# Mutating a minibinder against a Hymenobacter BLUF domain

A tryptophan on one of the target's helices is the landmark of this site. The same helix presents small, hydrophobic and charged side chains, and neighbouring loops add a second tryptophan, a histidine and prolines. The target is a BLUF domain-containing protein from Hymenobacter, possibly a single domain of it, and the binder is a 91-residue miniprotein.

Target sequence: MSYHCIVFVSTATIEFGEAELLKLLTQAWALHQEHGITGMMAYSNGRFLQVLEGSQAAVQSVYNNIAADLRHGKLEKLADGPVPHREFAEWHMGFATPPGSRVQLPGFLPLVNLPAAGQIRQLLHDFLALSEEPVR

Starting binder sequence: SEAVKRELRSGISELKSYFARLKKRFDAGEKFTDKEIAEAKSIAKGKSNQVAGIIKANPDTEDLEILRLMADMAANVYKTSELIAQIDAAN

All structures and outcomes here are computed predictions, and real binding may differ.

The binder meets the target mainly through its helices 2 and 3. Each variant adds one mutation to the baseline, meaning the best design so far, and is compared with it.

## Ser48 to Leu

Ser48, on binder helix 2, hydrogen-bonds to the target's Gln33. The predicted effect of leucine on affinity is strongly detrimental, and the baseline stays.

Leu48 packs against target Trp29 and Gln33 but has no hydroxyl to make the bond. The added hydrophobic contact apparently cannot make up for losing a small polar side chain.

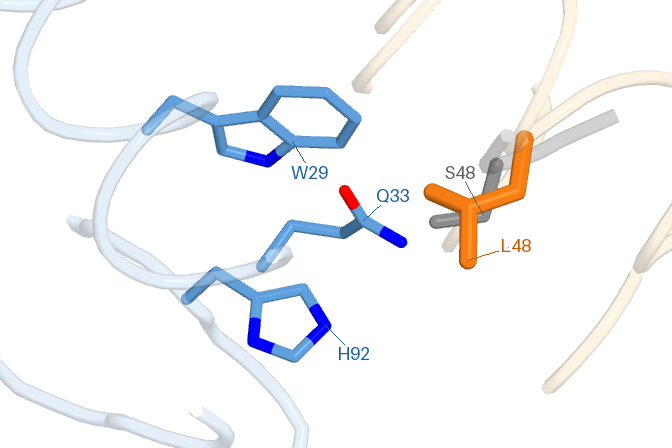
Ser48 to Leu near Trp29, Gln33 and His92, with the old side chain gray, the new one orange and target residues blue. These views use one predicted model apiece and draw its polar contacts as dashes; a bond that most other predictions lack is treated as absent in the text.

## Arg68 to Pro

Arg68, on binder helix 3, forms a salt bridge with target Glu18. With proline, the interface is expected to be neither stronger nor weaker, so arginine stays.

Pro68 rests on target Leu22, while binder Ala71 and Asp72 pick up target Pro106. Proline usually strains a helix and cannot form a salt bridge, so either this bridge is worth little or the new packing compensates.

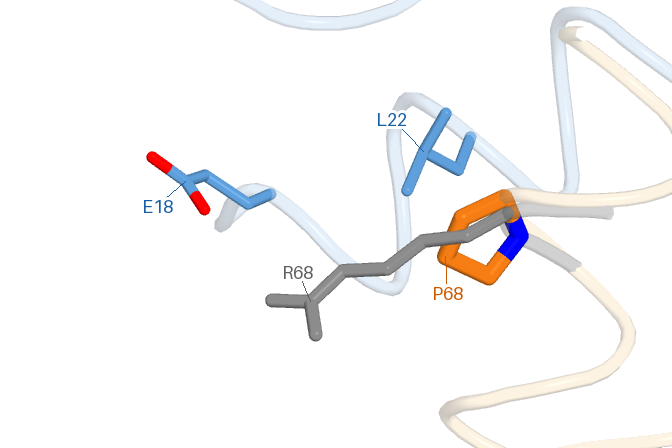
Arg68 to Pro, with target Glu18 and Leu22.

## Lys45 to Gln

Lys45, on binder helix 2, only grazes target Gln33. Glutamine leaves the modelled binder no more or less sticky, and is not kept.

Gln45 is just as peripheral, which probably explains why the charge matters so little. Binder Ala52 slips off target Ala30, as it does in both earlier variants, suggesting a fragile contact.

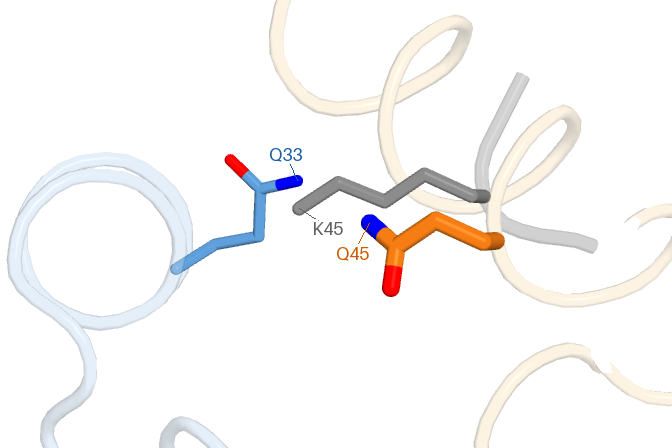
Lys45 to Gln beside target Gln33.

## Ser48 to Met

Methionine now replaces the binder serine that hydrogen-bonds to target Gln33. The prediction is that binding is sharply down, and Ser48 remains.

Met48 reaches target Trp29, Gln33 and His92, again without the hydrogen bond. A flexible hydrophobic chain fares as poorly as a branched one, pointing to a need for small size, a hydroxyl, or both.

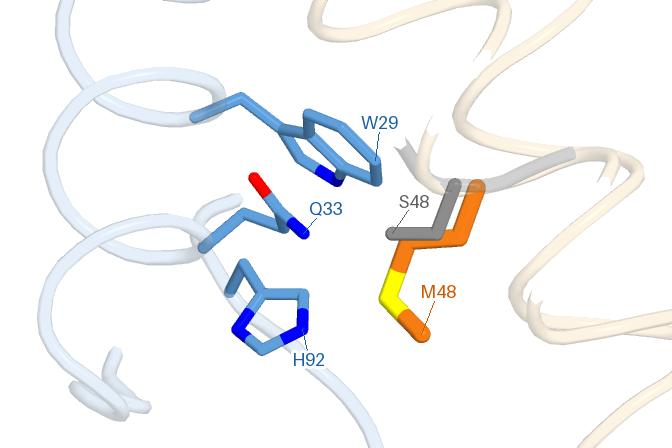
Ser48 to Met among target Trp29, Gln33 and His92.

## Asp60 to Trp

Asp60, in the loop between binder helices 2 and 3, brushes target Lys23. The tryptophan variant's affinity is estimated to be lower than the baseline's, so it is dropped.

Trp60 finds no lasting partner on the target. Aspartate may offer a loose attraction to the lysine or support the loop's shape, but the contacts do not settle this.

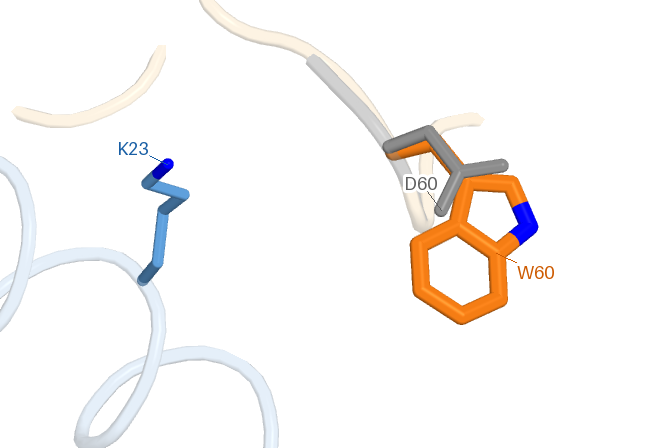
Asp60 to Trp, with target Lys23.

## Tyr78 to Ile

Tyr78, on binder helix 3, lies against Glu90 and Trp91 in a target loop. No effect on affinity is expected from isoleucine, and the baseline is unchanged.

Ile78 holds on to Trp91 but leaves Glu90. Binder Val77 now meets target Trp29, and binder Glu82 touches Glu90 and hydrogen-bonds to Trp91. These neighbours seem to cover for the missing ring.

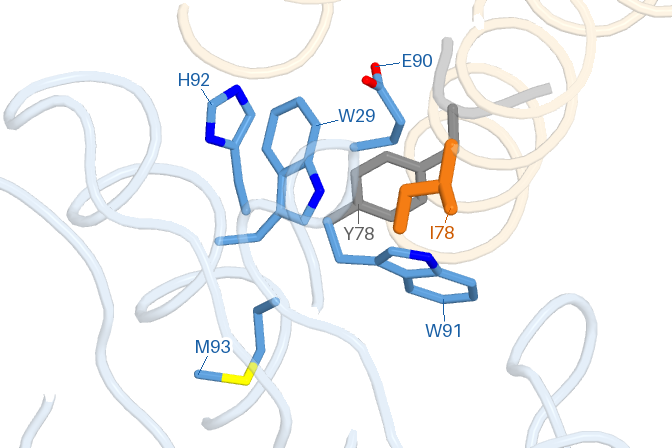
Tyr78 to Ile, with target Trp29, Glu90, Trp91, His92 and Met93.

## Ala52 to Asp

Ala52, on binder helix 2, sits against target Ala30 and Gln33. With aspartate, the interface is predicted to become much weaker, and alanine is retained.

Asp52 touches only Gln33, and binder Ile55 also loses Ala30. Where helices approach this closely, a larger side chain probably pushes them apart, and a partly buried charge would add to the cost.

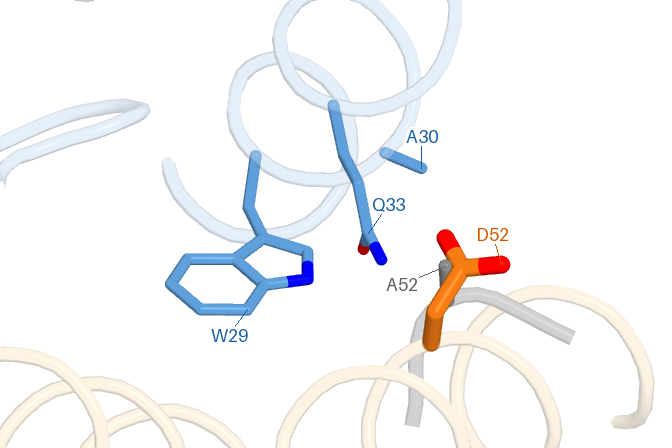
Ala52 to Asp facing target Trp29, Ala30 and Gln33.

## Ala52 to Phe

The same alanine, next to target Ala30 and Gln33, becomes phenylalanine. This makes the modelled binder less sticky, so Ala52 stays.

The ring reaches target Trp29, Gln33 and His92, but its binder neighbours suffer: Ser48 loses its bond to Gln33, Val51 leaves Trp29 and Ile55 leaves Ala30. Both replacements suggest a shortage of room, with the ring's own packing perhaps softening the loss relative to aspartate.

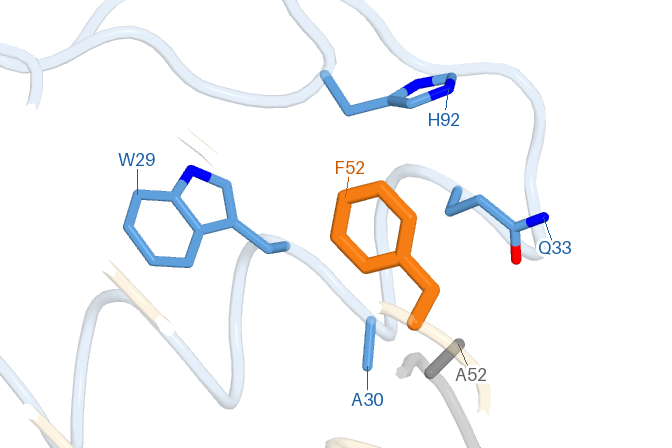
Ala52 to Phe, with target Trp29, Ala30, Gln33 and His92.

## Ile55 to Asn

Ile55, on binder helix 2, covers target Thr26 and Ala30. For asparagine, predicted binding is far down, and the mutation is discarded.

Asn55 hydrogen-bonds to the backbone of Thr26, but the hydrophobic packing goes. So do binder Ser48's bond to target Gln33 and binder Lys56's salt bridge with target Glu34. Isoleucine probably seats the helix so that these polar contacts can form.

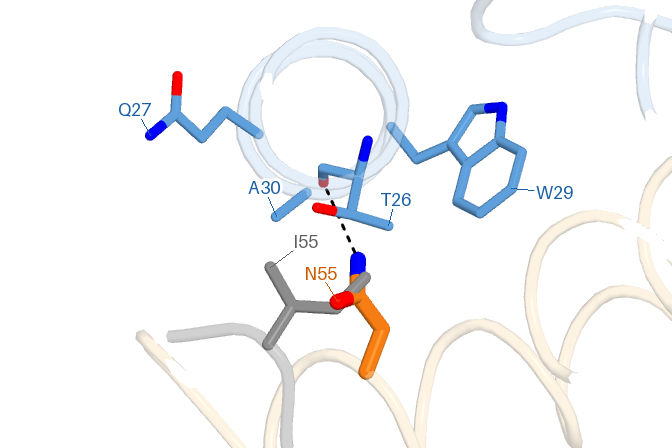
Ile55 to Asn against target Thr26, Gln27, Trp29 and Ala30.

## Asn91 to Ser

Asn91, the binder's last residue, has no steady contact with the target. The serine variant's affinity is estimated to be higher, and it becomes the baseline.

Ser91 makes no steady contact either. Elsewhere, binder Ala71 trades target Phe108 for Pro106, binder Asp72 joins it there, and binder Pro59 loses a backbone hydrogen bond to target Gln27. Similar packing on Pro106 brings no gain in the Pro68 variant, so the contacts leave this improvement unexplained.

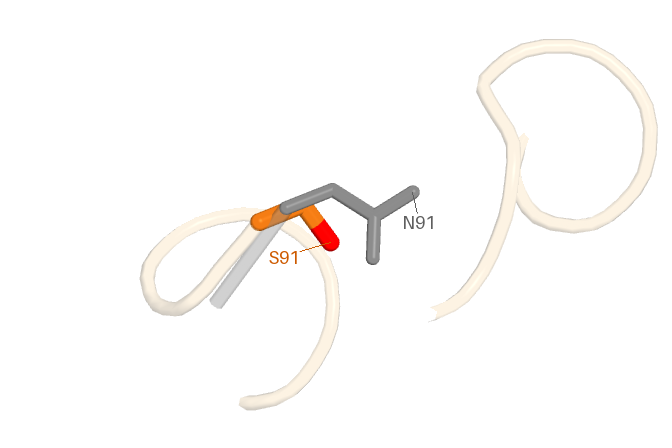
Asn91 to Ser, with no target residue near enough to be drawn.

## Pro59 to Ala

Pro59, in the binder loop after helix 2, now only skims target Lys23 and Gln27. The predicted effect of alanine is detrimental, and the Ser91 baseline stands.

Ala59 restores the backbone hydrogen bond to Gln27, so contacts alone do not account for the loss. Proline restricts backbone motion and may help hold this loop in shape.

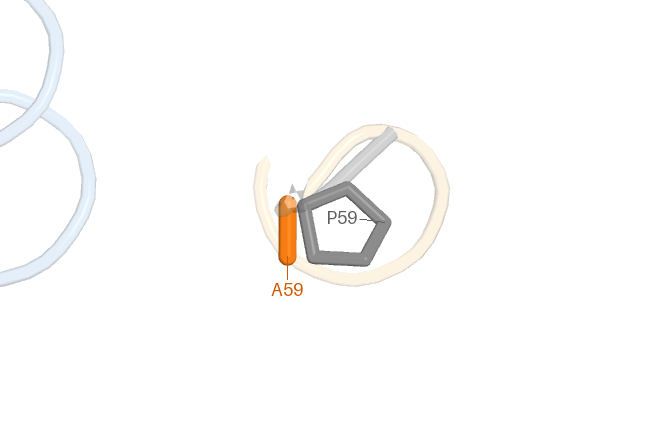
Pro59 to Ala, with no target residue close enough to show.

## Asp72 to Phe

Asp72, on binder helix 3, leans on target Pro106. With phenylalanine, the interface is expected to weaken, so aspartate stays.

Phe72 settles on target Gly107, binder Ala71 moves from Pro106 back to target Phe108, and binder Ser81 loses target Glu90. The bulky ring seems to shift how helix 3 lies along the target's loops.

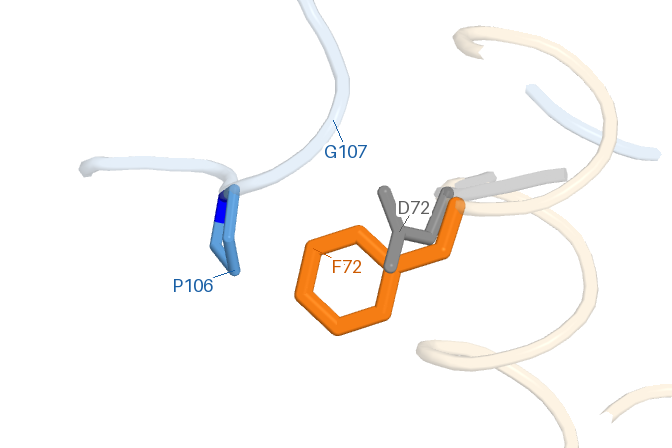
Asp72 to Phe beside target Pro106 and Gly107.

## Arg68 to Lys

In this baseline, binder Arg68 pairs with target Glu18 and also rests on Leu22. Lysine leaves the binder about equally sticky in the prediction, and is not adopted.

Lys68 preserves both interactions, although binder Leu64 loses touch with Glu18. The swap keeps a positive charge on a long chain, so little change is chemically reasonable.

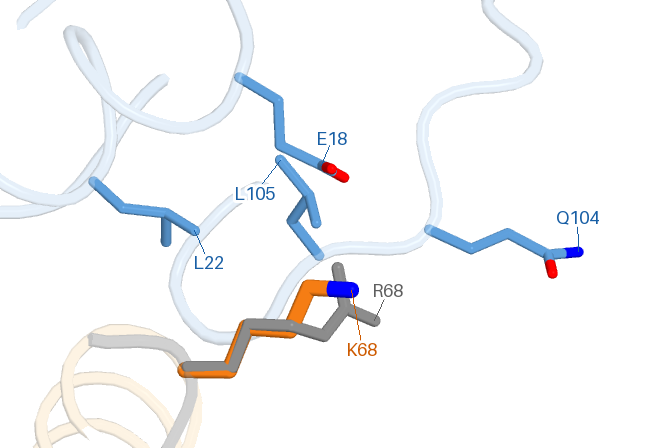
Arg68 to Lys, with target Glu18, Leu22, Gln104 and Leu105.

## Leu64 to Lys

Leu64, early in binder helix 3, contacts target Glu18 and Ala19. With lysine, computed binding is flat, and the baseline holds.

Lys64 touches Ala19 but does not pair with Glu18, and binder Arg68 loses its salt bridge too. Placing a positive charge near a negative one does not guarantee an interaction.

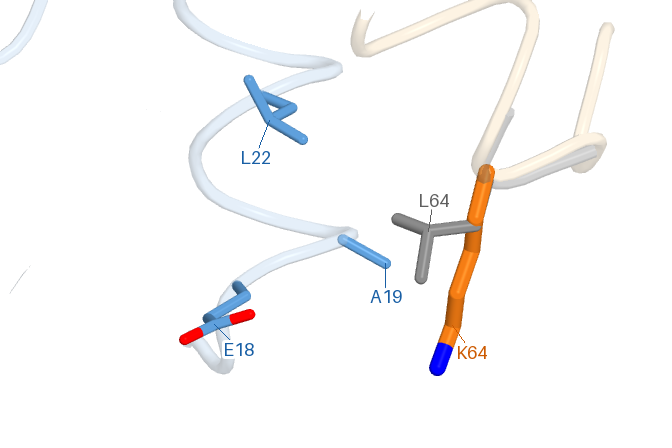
Leu64 to Lys near target Glu18, Ala19 and Leu22.

## Leu64 to Gln

Glutamine now replaces the binder leucine lying on target Glu18 and Ala19. This variant's estimated affinity is close to the baseline's, and leucine remains.

Gln64 keeps Ala19, binder Leu67 gains target Thr26, and the Arg68 salt bridge again disappears. Tolerance of both polar replacements suggests a partly exposed position at the rim.

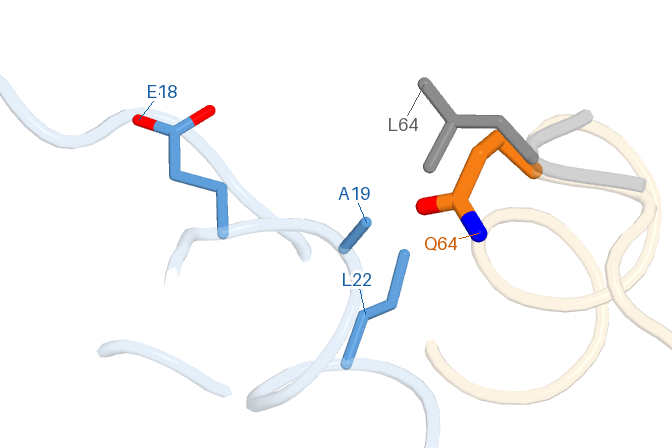
Leu64 to Gln, with target Glu18, Ala19 and Leu22.

## Met70 to Leu

Met70, on binder helix 3, presses against target Thr26. The expected effect of leucine on affinity is harmful, so methionine is kept.

Leu70 still touches Thr26, while binder Lys56 loses the contact with target Ala30 that it has in this baseline. Both side chains are hydrophobic, so shape is the likelier cause: unbranched methionine may fit where leucine cannot.

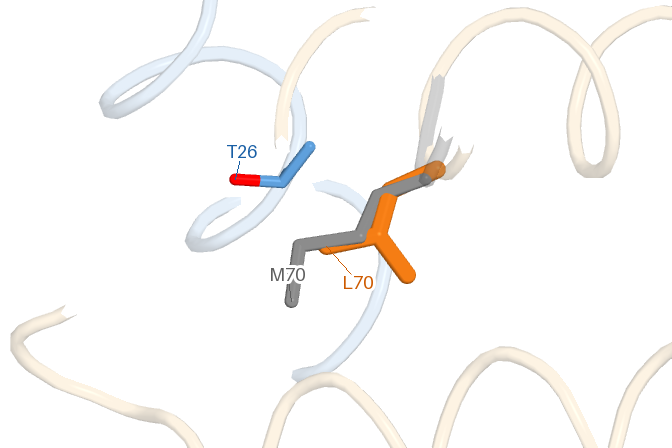
Met70 to Leu against target Thr26.

## Asn49 to His

Asn49, on binder helix 2, hydrogen-bonds to target Gln33. With histidine, the modelled interface becomes weaker, and asparagine stays.

His49 also bonds to Gln33, and binder Ala52 even regains target Ala30. The contacts offer no clear explanation, though the larger ring might give a poorer bonding geometry.

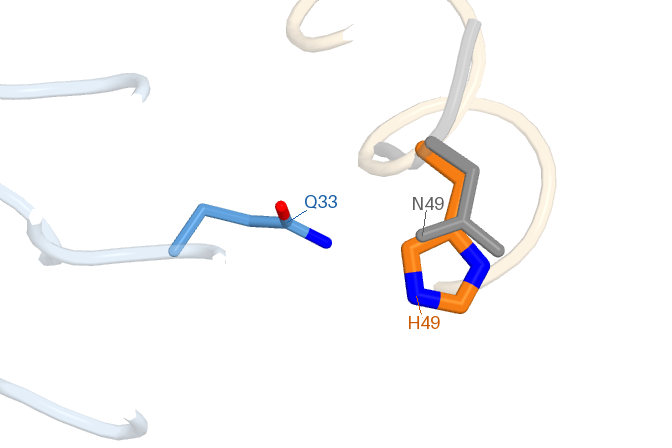
Asn49 to His beside target Gln33.

## Tyr78 to Asp

Binder Tyr78 lies on target Glu90 and Trp91, and in this baseline also hydrogen-bonds to Trp91. Aspartate is predicted to make the binder stickier, and this variant becomes the baseline.

Asp78 hydrogen-bonds to target Trp29 and the backbone of His92, while packing against Trp29, Glu90 and Trp91. Binder Ala85 gains Glu90, and binder Glu62 loses its salt bridge with target Lys23. A short carboxylate can accept hydrogen bonds from indole and backbone NH groups. That probably explains why aspartate gains where isoleucine, which cannot, only breaks even.

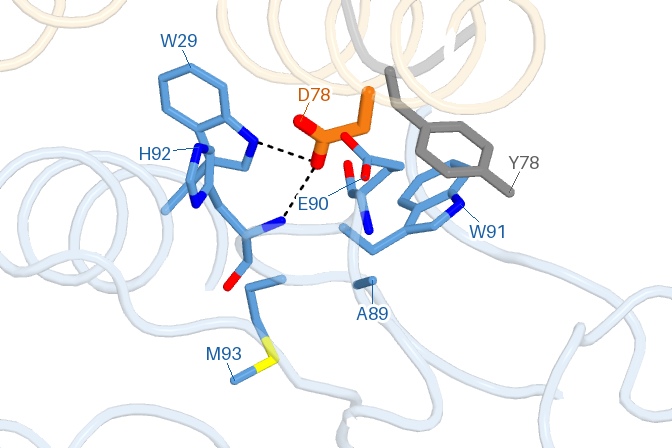
Tyr78 to Asp among target Trp29, Ala89, Glu90, Trp91, His92 and Met93.

## Arg68 to Leu

Binder Arg68 still pairs with target Glu18 and rests on Leu22. For leucine, the prediction is that binding stays level, so the baseline is retained.

Leu68 gives up the salt bridge and packs on target Leu22 and Pro106. Proline, lysine and leucine all touch Leu22 and all perform like arginine, suggesting that the charge is dispensable.

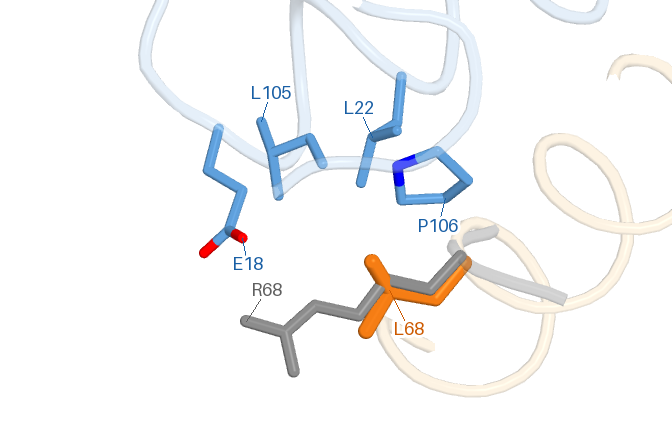
Arg68 to Leu, with target Glu18, Leu22, Leu105 and Pro106.

## The final design

The best design carries Asn91 to Ser and Tyr78 to Asp. It is predicted to bind far better than the starting design, and its interface is modelled with confidence.

Final binder sequence: SEAVKRELRSGISELKSYFARLKKRFDAGEKFTDKEIAEAKSIAKGKSNQVAGIIKANPDTEDLEILRLMADMAANVDKTSELIAQIDAAS

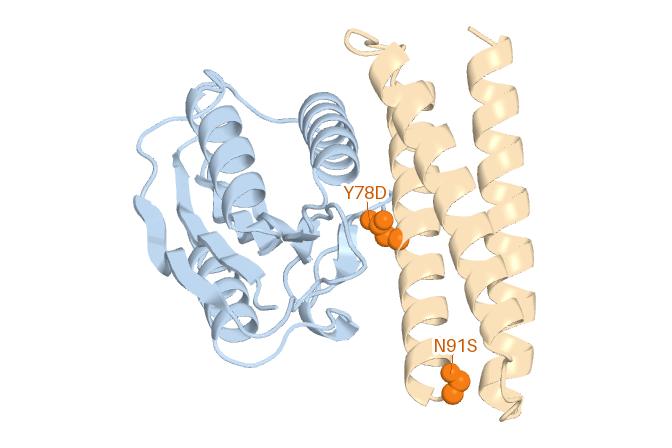
The final complex, with the target pale blue, the binder pale orange and side chains that differ from the start as orange spheres.

## What this target wants from a binder

The predictions favor a close fit along the target helix from Thr26 to Glu34. On binder helix 2, that means a small polar serine at 48 and asparagine at 49 bonding to target Gln33, a tiny alanine at 52, and a hydrophobic isoleucine at 55 over target Thr26 and Ala30. On helix 3, they favor methionine at 70 against target Thr26, and a short hydrogen-bond acceptor, aspartate, at 78 between target Trp29 and the His92 backbone.

Binder positions 45, 64 and 68 tolerate the changes tried, and the salt bridge to target Glu18 looks optional. Pro59, Asp60 and Ser91 are preferred in the binder for reasons the contacts leave open.

The predictions argue against large hydrophobic side chains at binder positions 48, 52, 60 and 72, a negative charge at 52, and a polar replacement at 55. Extra contacts at a mutated position are worth little if they displace the interactions around it.